# Mutating a minibinder against glycine cleavage system H protein

The target is glycine cleavage system H protein.

Target sequence: MSLANDCLYHIEHAWVKRIEGDDVLIGVSDFAQDTLGDIVEVYPPTVGSTISLGVPFGSLESRKTVSDLIAPVSGVVMEVNKALISEPFLINDDPHGKGWIVKVKMSNPGELDLLIDVDGYKAAVGV

Starting binder sequence: SNYDEFYDAYLYIIKKKMMKRIKKLLKKGNYSSETAEKLEEMLEYLKENPKPSFEILTEFVNFISKL

A model of the two together, with the target as the first chain:
Amino acid sequence: MSLANDCLYHIEHAWVKRIEGDDVLIGVSDFAQDTLGDIVEVYPPTVGSTISLGVPFGSLESRKTVSDLIAPVSGVVMEVNKALISEPFLINDDPHGKGWIVKVKMSNPGELDLLIDVDGYKAAVGV
Amino acid sequence: SNYDEFYDAYLYIIKKKMMKRIKKLLKKGNYSSETAEKLEEMLEYLKENPKPSFEILTEFVNFISKL
């Protein structure tokens, strides 16, 4: 399992990486992509839309099923990863890097207190 | 199941972090009696509830973030 030291992890297996100020990247963890299997399509939110902690903001289609993307933080969608339109498998191949899904400006940075670091996430997933 | 164990472990980590945060806030002691009483209630709830829901932890985070 390949996890990223500079990420925080949500209970629904999203990761959050702080870039600058209140800007974060969001994707799904290596555990999540492995559980889902091959991703064939991404249904991202609209740029400019608002996402809310714990609320679905998009979805991933694998060969098996369609799964909701649950917002790990609240904020405004600043950017979506256009590479995922033609290369959704980047989520499987490089989930914490090239497989990033959205860039969000957080509206409530205190919500990061509901996320856990990589060491805690490894321990929780491994049990 | 592994999912039940994951959720329990995750919430336990958040619970312990929050208890530490609340104890630190109470130690500073620069809050109204109402705010201090609420923080003490939150801490007591966490001490006595081995498996707090994510929703309740979210409510506590939102309260703390406004202080």

All structures and binding outcomes here are computed predictions, and none has been measured.

## The start of helix 1 and the face of helix 3

Q: Is E5G predicted to make the binder bind the target better?

A: No, predicted binding stays about the same. Binder Glu5 sits in helix 1 and makes no lasting contact with the target, and neither does the glycine that replaces it. There seems to be little here to lose, and the starting design stays in place.

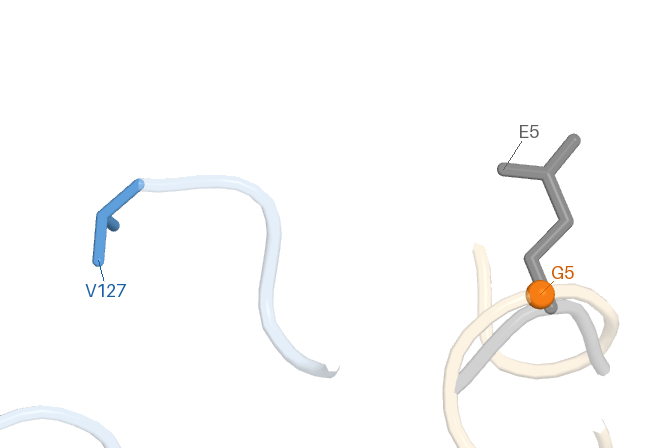
E5G near target Val127, with the old side chain in gray, the new one in orange and the target in blue. Here and below, any dashes link polar atoms that lie close in one sampled model; some don't hold up in repeat predictions, and the text doesn't count them.

Q: True or false: the V61N variant is predicted to bind less tightly than the best design so far.

A: False; it is predicted to bind more tightly. In helix 3, binder Val61 rests against target Leu114. Asn61 keeps that contact and adds a hydrogen bond to the backbone of target Gly110, which valine's hydrocarbon side chain cannot make. The new bond plausibly outweighs the one lost between binder Asn62 and target Asn108. V61N is carried forward.

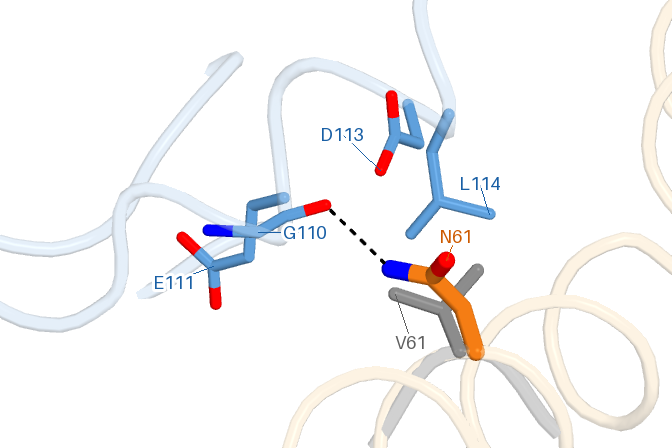
V61N with target Gly110, Glu111, Asp113 and Leu114.

Q: Would you expect F54N to loosen the binder's hold on the target?

A: No, the modelled hold is essentially unchanged. Binder Phe54, also in helix 3, leans on target Leu114, while the smaller, polar asparagine finds no steady partner. Other binder residues also cover Leu114, which may make the ring dispensable. The mutation is not kept.

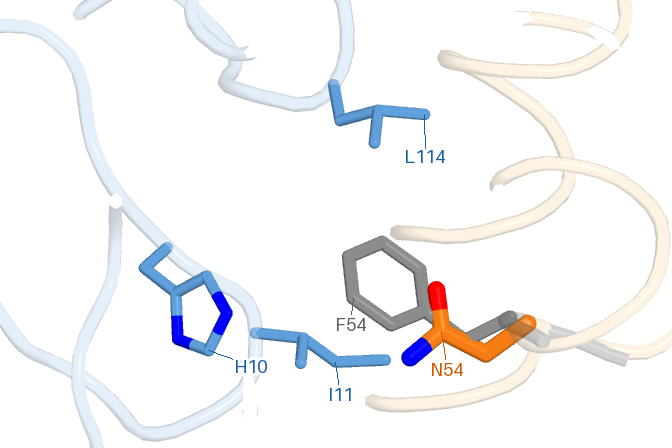
F54N with target His10, Ile11 and Leu114.

## The middle of helix 1

Q: Is it correct to say that Y7L/Y10V outperforms the best design so far in predicted binding?

A: No, it is predicted to underperform, and it is dropped. Binder Tyr10 hydrogen bonds to the backbone of target Tyr9, Ile11 and Leu114. Val10 still touches target Ile11 and Ile116, but loses those bonds and the contact with target His10. Binder Leu7 stays against target Ile11 without Tyr7's hydrogen bond to target Glu12, and binder Ile14 loses touch with target Leu115 and Ile116. The missing hydrogen bonds are a likely cause, though this step cannot separate the two mutations.

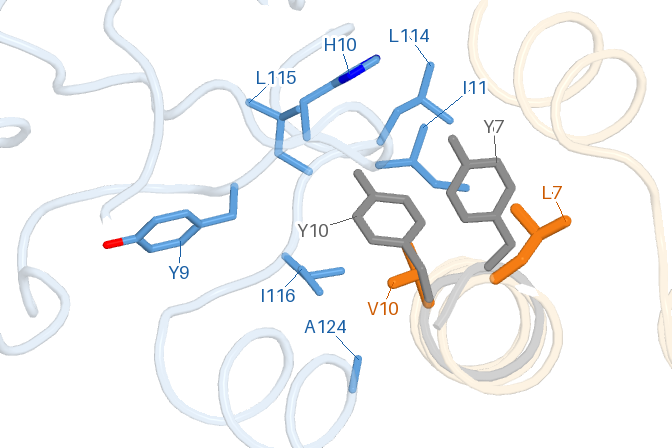
Y7L/Y10V with target residues including Tyr9, His10, Ile11, Leu114 and Ile116.

Q: Does Y7R/I14V improve predicted binding?

A: Yes, predicted binding goes up. Binder Arg7 lies against target Ile11 as the tyrosine does, and turns the hydrogen bond with target Glu12 into a salt bridge. Arginine suits this spot, with a hydrocarbon stem for the isoleucine and a positive tip for the glutamate. The shorter binder Val14 keeps target Leu114 but gives up Leu115 and Ile116. The salt bridge is a tempting explanation, but neither mutation is tested alone. Both join V61N in the best design so far.

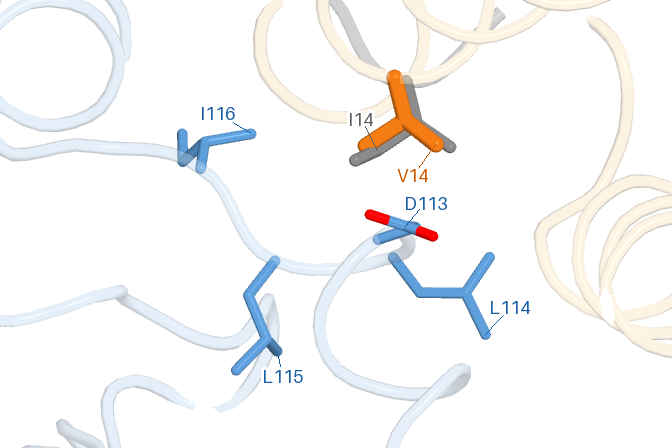
I14V with target Asp113, Leu114, Leu115 and Ile116.

Q: True or false: I13W weakens computed binding relative to the best design so far.

A: True, the variant is predicted to bind less tightly. Binder Ile13 fits against target Ile116 and Gly120, whereas tryptophan keeps only the Gly120 contact. Its broad, rigid ring may fit this patch less well than a compact branched chain. Ile13 stays.

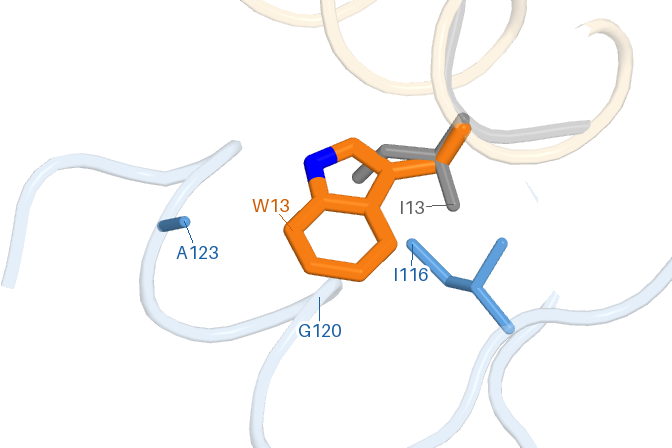
I13W with target Ile116, Gly120 and Ala123.

## The target's two ends

Q: Would you expect E5A to loosen the binder's grip?

A: No, the predicted grip is about the same. Binder Ala5 picks up a contact that Glu5 lacks, with Val127 at the very end of the target. A methyl group touching a chain end probably adds too little to matter, and the mutation is set aside.

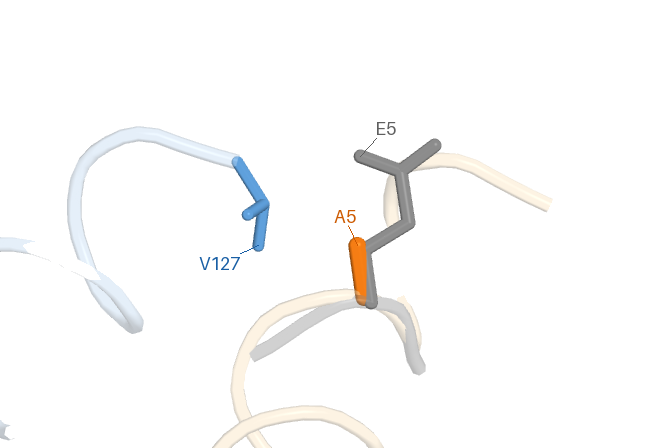
E5A with target Val127.

Q: Is it fair to say that F54Y beats the best design so far in modelled binding?

A: No, the two are predicted to be on par. With its added hydroxyl, binder Tyr54 hydrogen bonds to target His10, and it rests on target Ile11 in place of Leu114. This looks like an even trade, so a new hydrogen bond need not mean a gain. Phe54 stays.

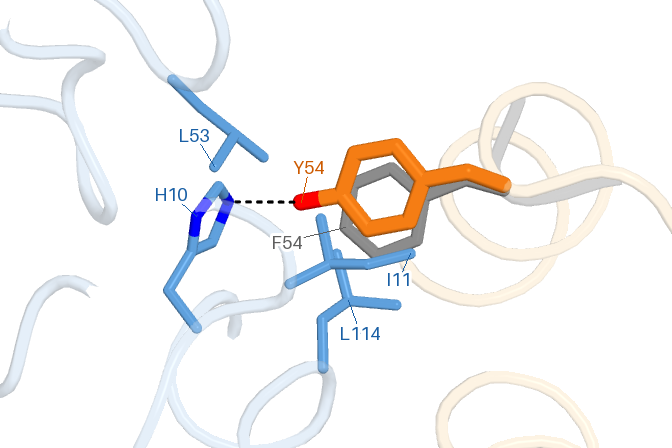
F54Y with target His10, Ile11, Leu53 and Leu114.

Q: Is F6H/Y10K predicted to make the binder bind better?

A: No, predicted binding is far worse. Binder Phe6, in helix 1, nestles among target Ile11, His13, Tyr121, Ala124 and Val125. His6 loses Ile11, His13 and Tyr121, while gaining target Phe31 and a hydrogen bond to the Ala124 backbone. Binder Lys10 still bonds to the backbone of target Ile11, but no longer to that of Tyr9 or Leu114. It also leaves target His10, bonds to His13 and reaches Tyr121 and Ala124.

Elsewhere, binder Asp4 gains a hydrogen bond to target His13, and binder Val14 and Phe54 pick up target Ile116 and Ile11, respectively. These additions apparently cannot make up for placing polar and charged groups on a largely hydrophobic surface. Neither mutation is kept.

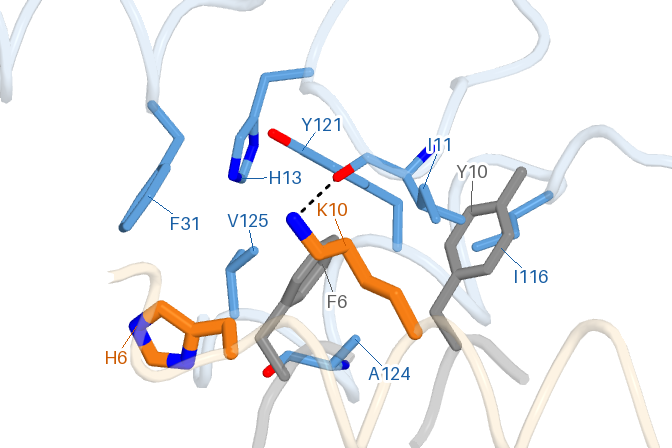
F6H/Y10K with target Ile11, His13, Phe31, Ile116, Tyr121, Ala124 and Val125.

## Along the face of helix 1

Q: True or false: the I13R variant is modelled to bind less tightly than the best design so far.

A: True, modelled binding weakens. Binder Arg13 retains the isoleucine's contacts with target Ile116 and Gly120 and even adds a hydrogen bond to the Gly120 backbone, so the contacts alone do not explain the result. One possibility is the cost of confining a long, charged side chain beside a nonpolar patch. Ile13 stays.

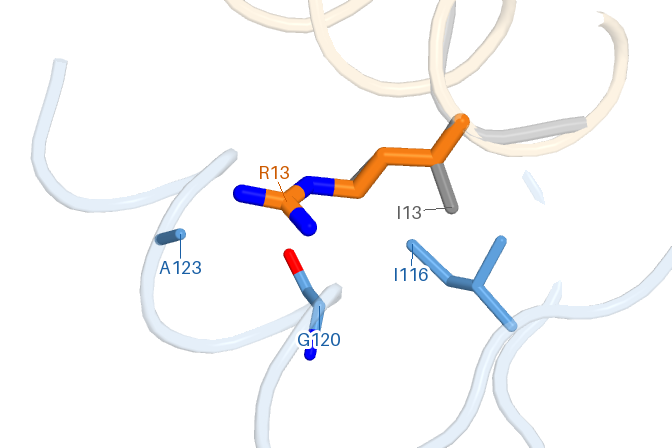
I13R with target Ile116, Gly120 and Ala123.

Q: Would you expect L11T to weaken the binder's hold?

A: No, the computed hold hardly changes. Binder Leu11 sits against target Ile11, which the shorter threonine only grazes. Binder Phe54 gains a contact with that same isoleucine, perhaps making up the difference. The mutation is not adopted.

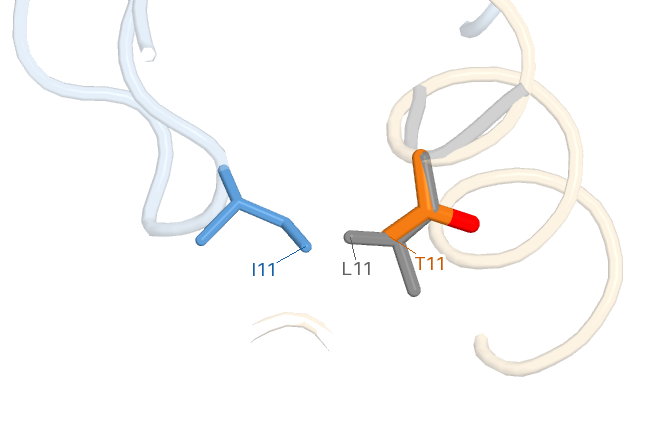
L11T with target Ile11.

Q: Is it correct that F6I/R7K is predicted to outperform the best design so far?

A: No, its predicted binding falls far short. Binder Lys7 preserves the arginine's contact with target Ile11 and its salt bridge to Glu12. Binder Ile6 touches target Phe31, Ala124 and Val125, but lacks the phenylalanine's contacts with Ile11, His13 and Tyr121. That points toward the missing ring and suggests that hydrophobicity alone is not enough, although a paired change cannot prove it. Both mutations are discarded.

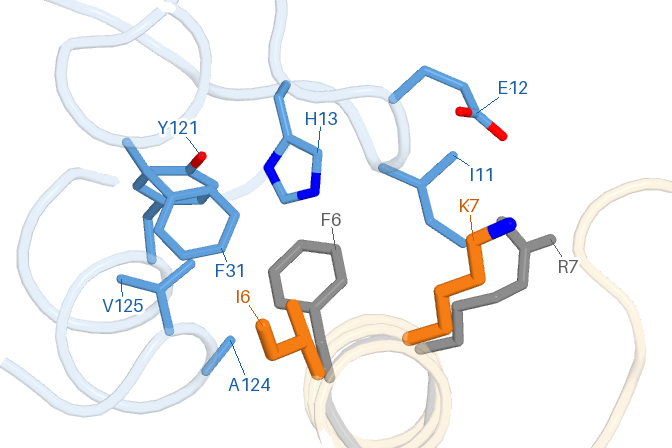
F6I/R7K with target Ile11, Glu12, His13, Phe31, Tyr121, Ala124 and Val125.

Q: Does F6N/K17W raise predicted binding?

A: No, predicted binding drops sharply. Before the change, binder Phe6 fills the site around target Ile11 and Tyr121, and binder Lys17, farther along helix 1, hydrogen bonds to the backbone of target Asp113 and Leu115. The variant cannot be placed reliably on the target, so its contacts are unknown. Disturbing both ends of the helix's binding face at once may be the cause. The pair is dropped.

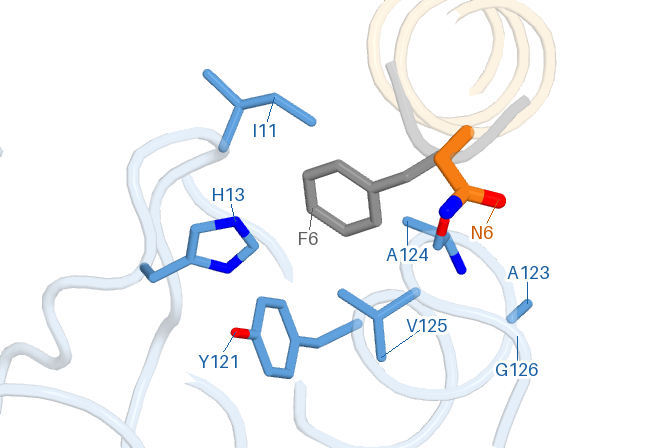
F6N with target residues including Ile11, His13, Tyr121, Ala124 and Val125.

Q: True or false: L11N is expected to bind less tightly than the best design so far.

A: False; predicted binding is roughly equal. Like threonine, binder Asn11 only brushes target Ile11, and binder Phe54 again gains a contact there. With two polar replacements tolerated, the leucine's packing seems optional. Still, there is no gain, so Leu11 remains.

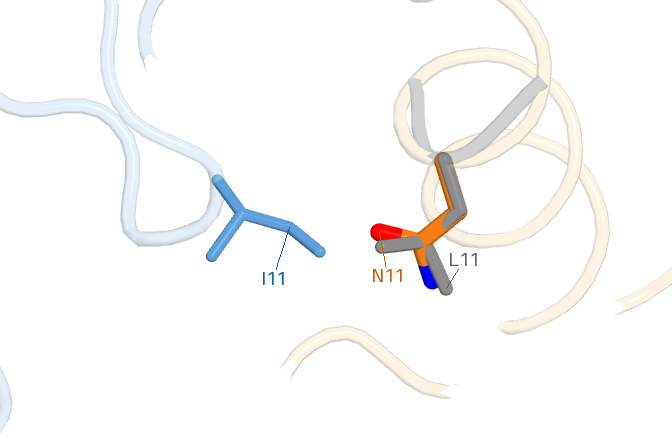
L11N with target Ile11.

## Across helices 1 and 3

Q: Would you expect T58V to loosen the binder's hold on the target?

A: No, the predicted hold is much the same. Binder Thr58, in helix 3, touches target Leu114. Swapping its hydroxyl for a methyl keeps that contact and adds target Leu53, while binder Phe54 picks up target Ile11. The extra nonpolar contact brings no clear benefit, for reasons the contacts do not reveal. Thr58 stays.

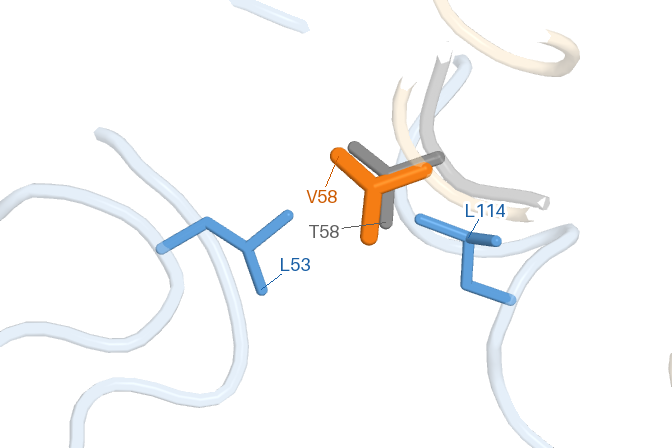
T58V with target Leu53 and Leu114.

Q: Is it accurate to say that F6H/N62H surpasses the best design so far in computed binding?

A: No, computed binding is much weaker. Binder His6 again meets target Phe31, Ala124 and Val125 while losing Ile11, His13 and Tyr121. In helix 3, binder residue 62 only skims target Asn108 as either asparagine or histidine, and binder Phe54 gains target Ile11. Losing Phe6 is the likelier cause, though it is not isolated here. Neither mutation is carried forward.

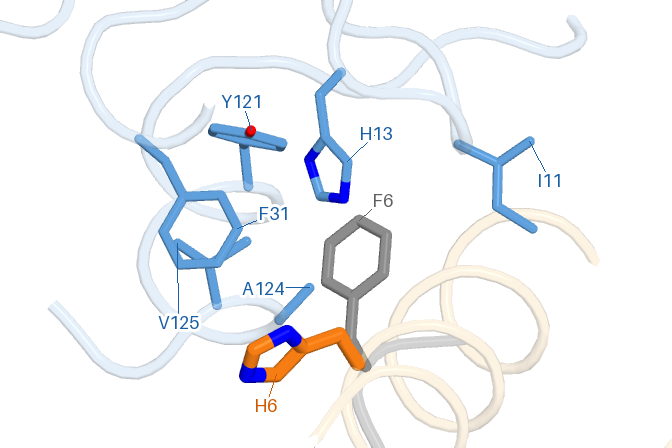
F6H with target Ile11, His13, Phe31, Tyr121, Ala124 and Val125.

Q: Is Y10V/K17W predicted to strengthen binding?

A: No, the variant is predicted to bind far worse. Binder Val10 stays against target Ile11 and Ile116 but loses the tyrosine's backbone hydrogen bonds and its contact with target His10. Binder Trp17 scarcely reaches target Asp113, and the lysine's bonds to the Asp113 and Leu115 backbone are gone. Both mutations remove bonds to the same stretch of target, so their costs may add up. The pair is rejected.

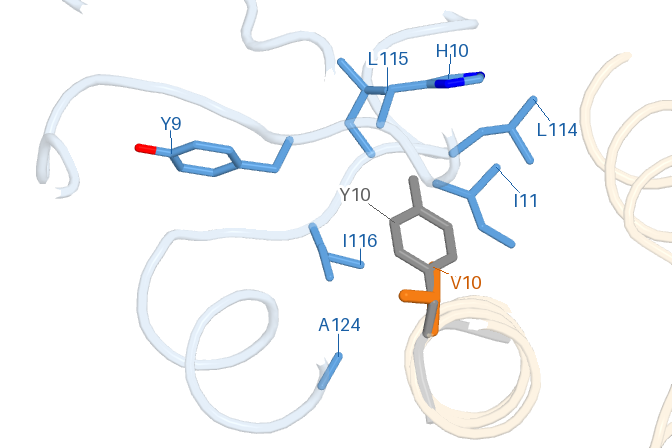
Y10V with target residues including Tyr9, His10, Ile11, Leu114 and Ile116.

Q: True or false: F54N, now tried with Y7R/I14V in place, lowers predicted binding.

A: False; predicted binding is again about level. Binder Asn54 gives up the phenylalanine's contact with target Leu114 and makes only glancing contact with target Ile11. This supports the idea that the ring contributes little, and the best design so far is unchanged.

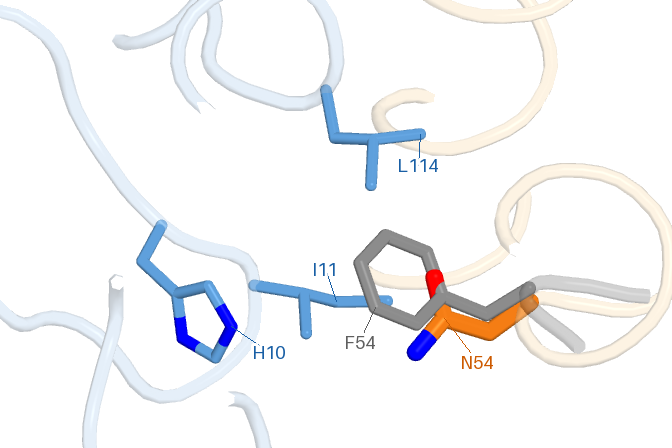
F54N with target His10, Ile11 and Leu114.

## The whole interface

The best design overall is Y7R/I14V/V61N. It is predicted to bind far better than the starting design, and its interface is modelled with confidence.

Final binder sequence: SNYDEFRDAYLYIVKKKMMKRIKKLLKKGNYSSETAEKLEEMLEYLKENPKPSFEILTEFNNFISKL

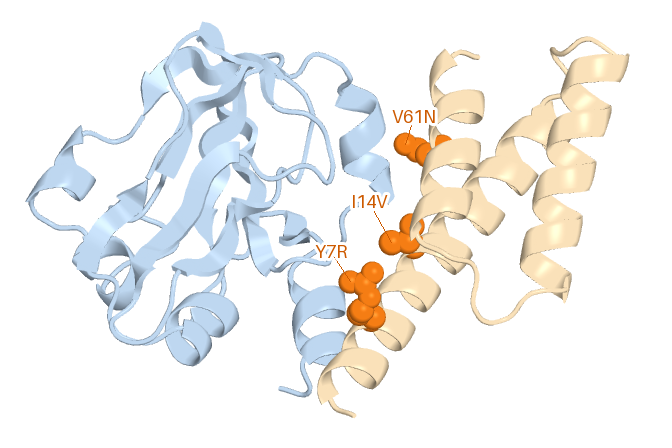
The final complex, with the target in pale blue, the binder in pale orange and the side chains changed by Y7R/I14V/V61N as orange spheres.

The predictions favor a binder that presents two aromatic side chains from helix 1. Phe6 fits among target Ile11, His13, Tyr121, Ala124 and Val125, while Tyr10 combines packing with hydrogen bonds to the backbone of target Tyr9, Ile11 and Leu114. Every variant that replaces either is predicted to bind worse, usually far worse, although each carries a second mutation.

Around those rings, the predictions favor well-placed polar groups. The clearest case is binder Asn61, which bonds to the backbone of target Gly110 while staying against Leu114. Binder Arg7, facing target Glu12, is favored together with a small hydrophobic Val14 beside target Leu114. In the final model, binder Lys17 bonds to the backbone of target Asp113 and Leu115, and binder Arg21, which no step tests, forms a salt bridge with Asp113.

Binder positions 5, 11, 54 and 58 accept the replacements tried with no clear predicted gain or loss, whereas position 13 favors compact, hydrophobic isoleucine. The predictions argue against tryptophan or arginine at 13, against trading away Phe6 or Tyr10 and, less certainly, against tryptophan in place of Lys17.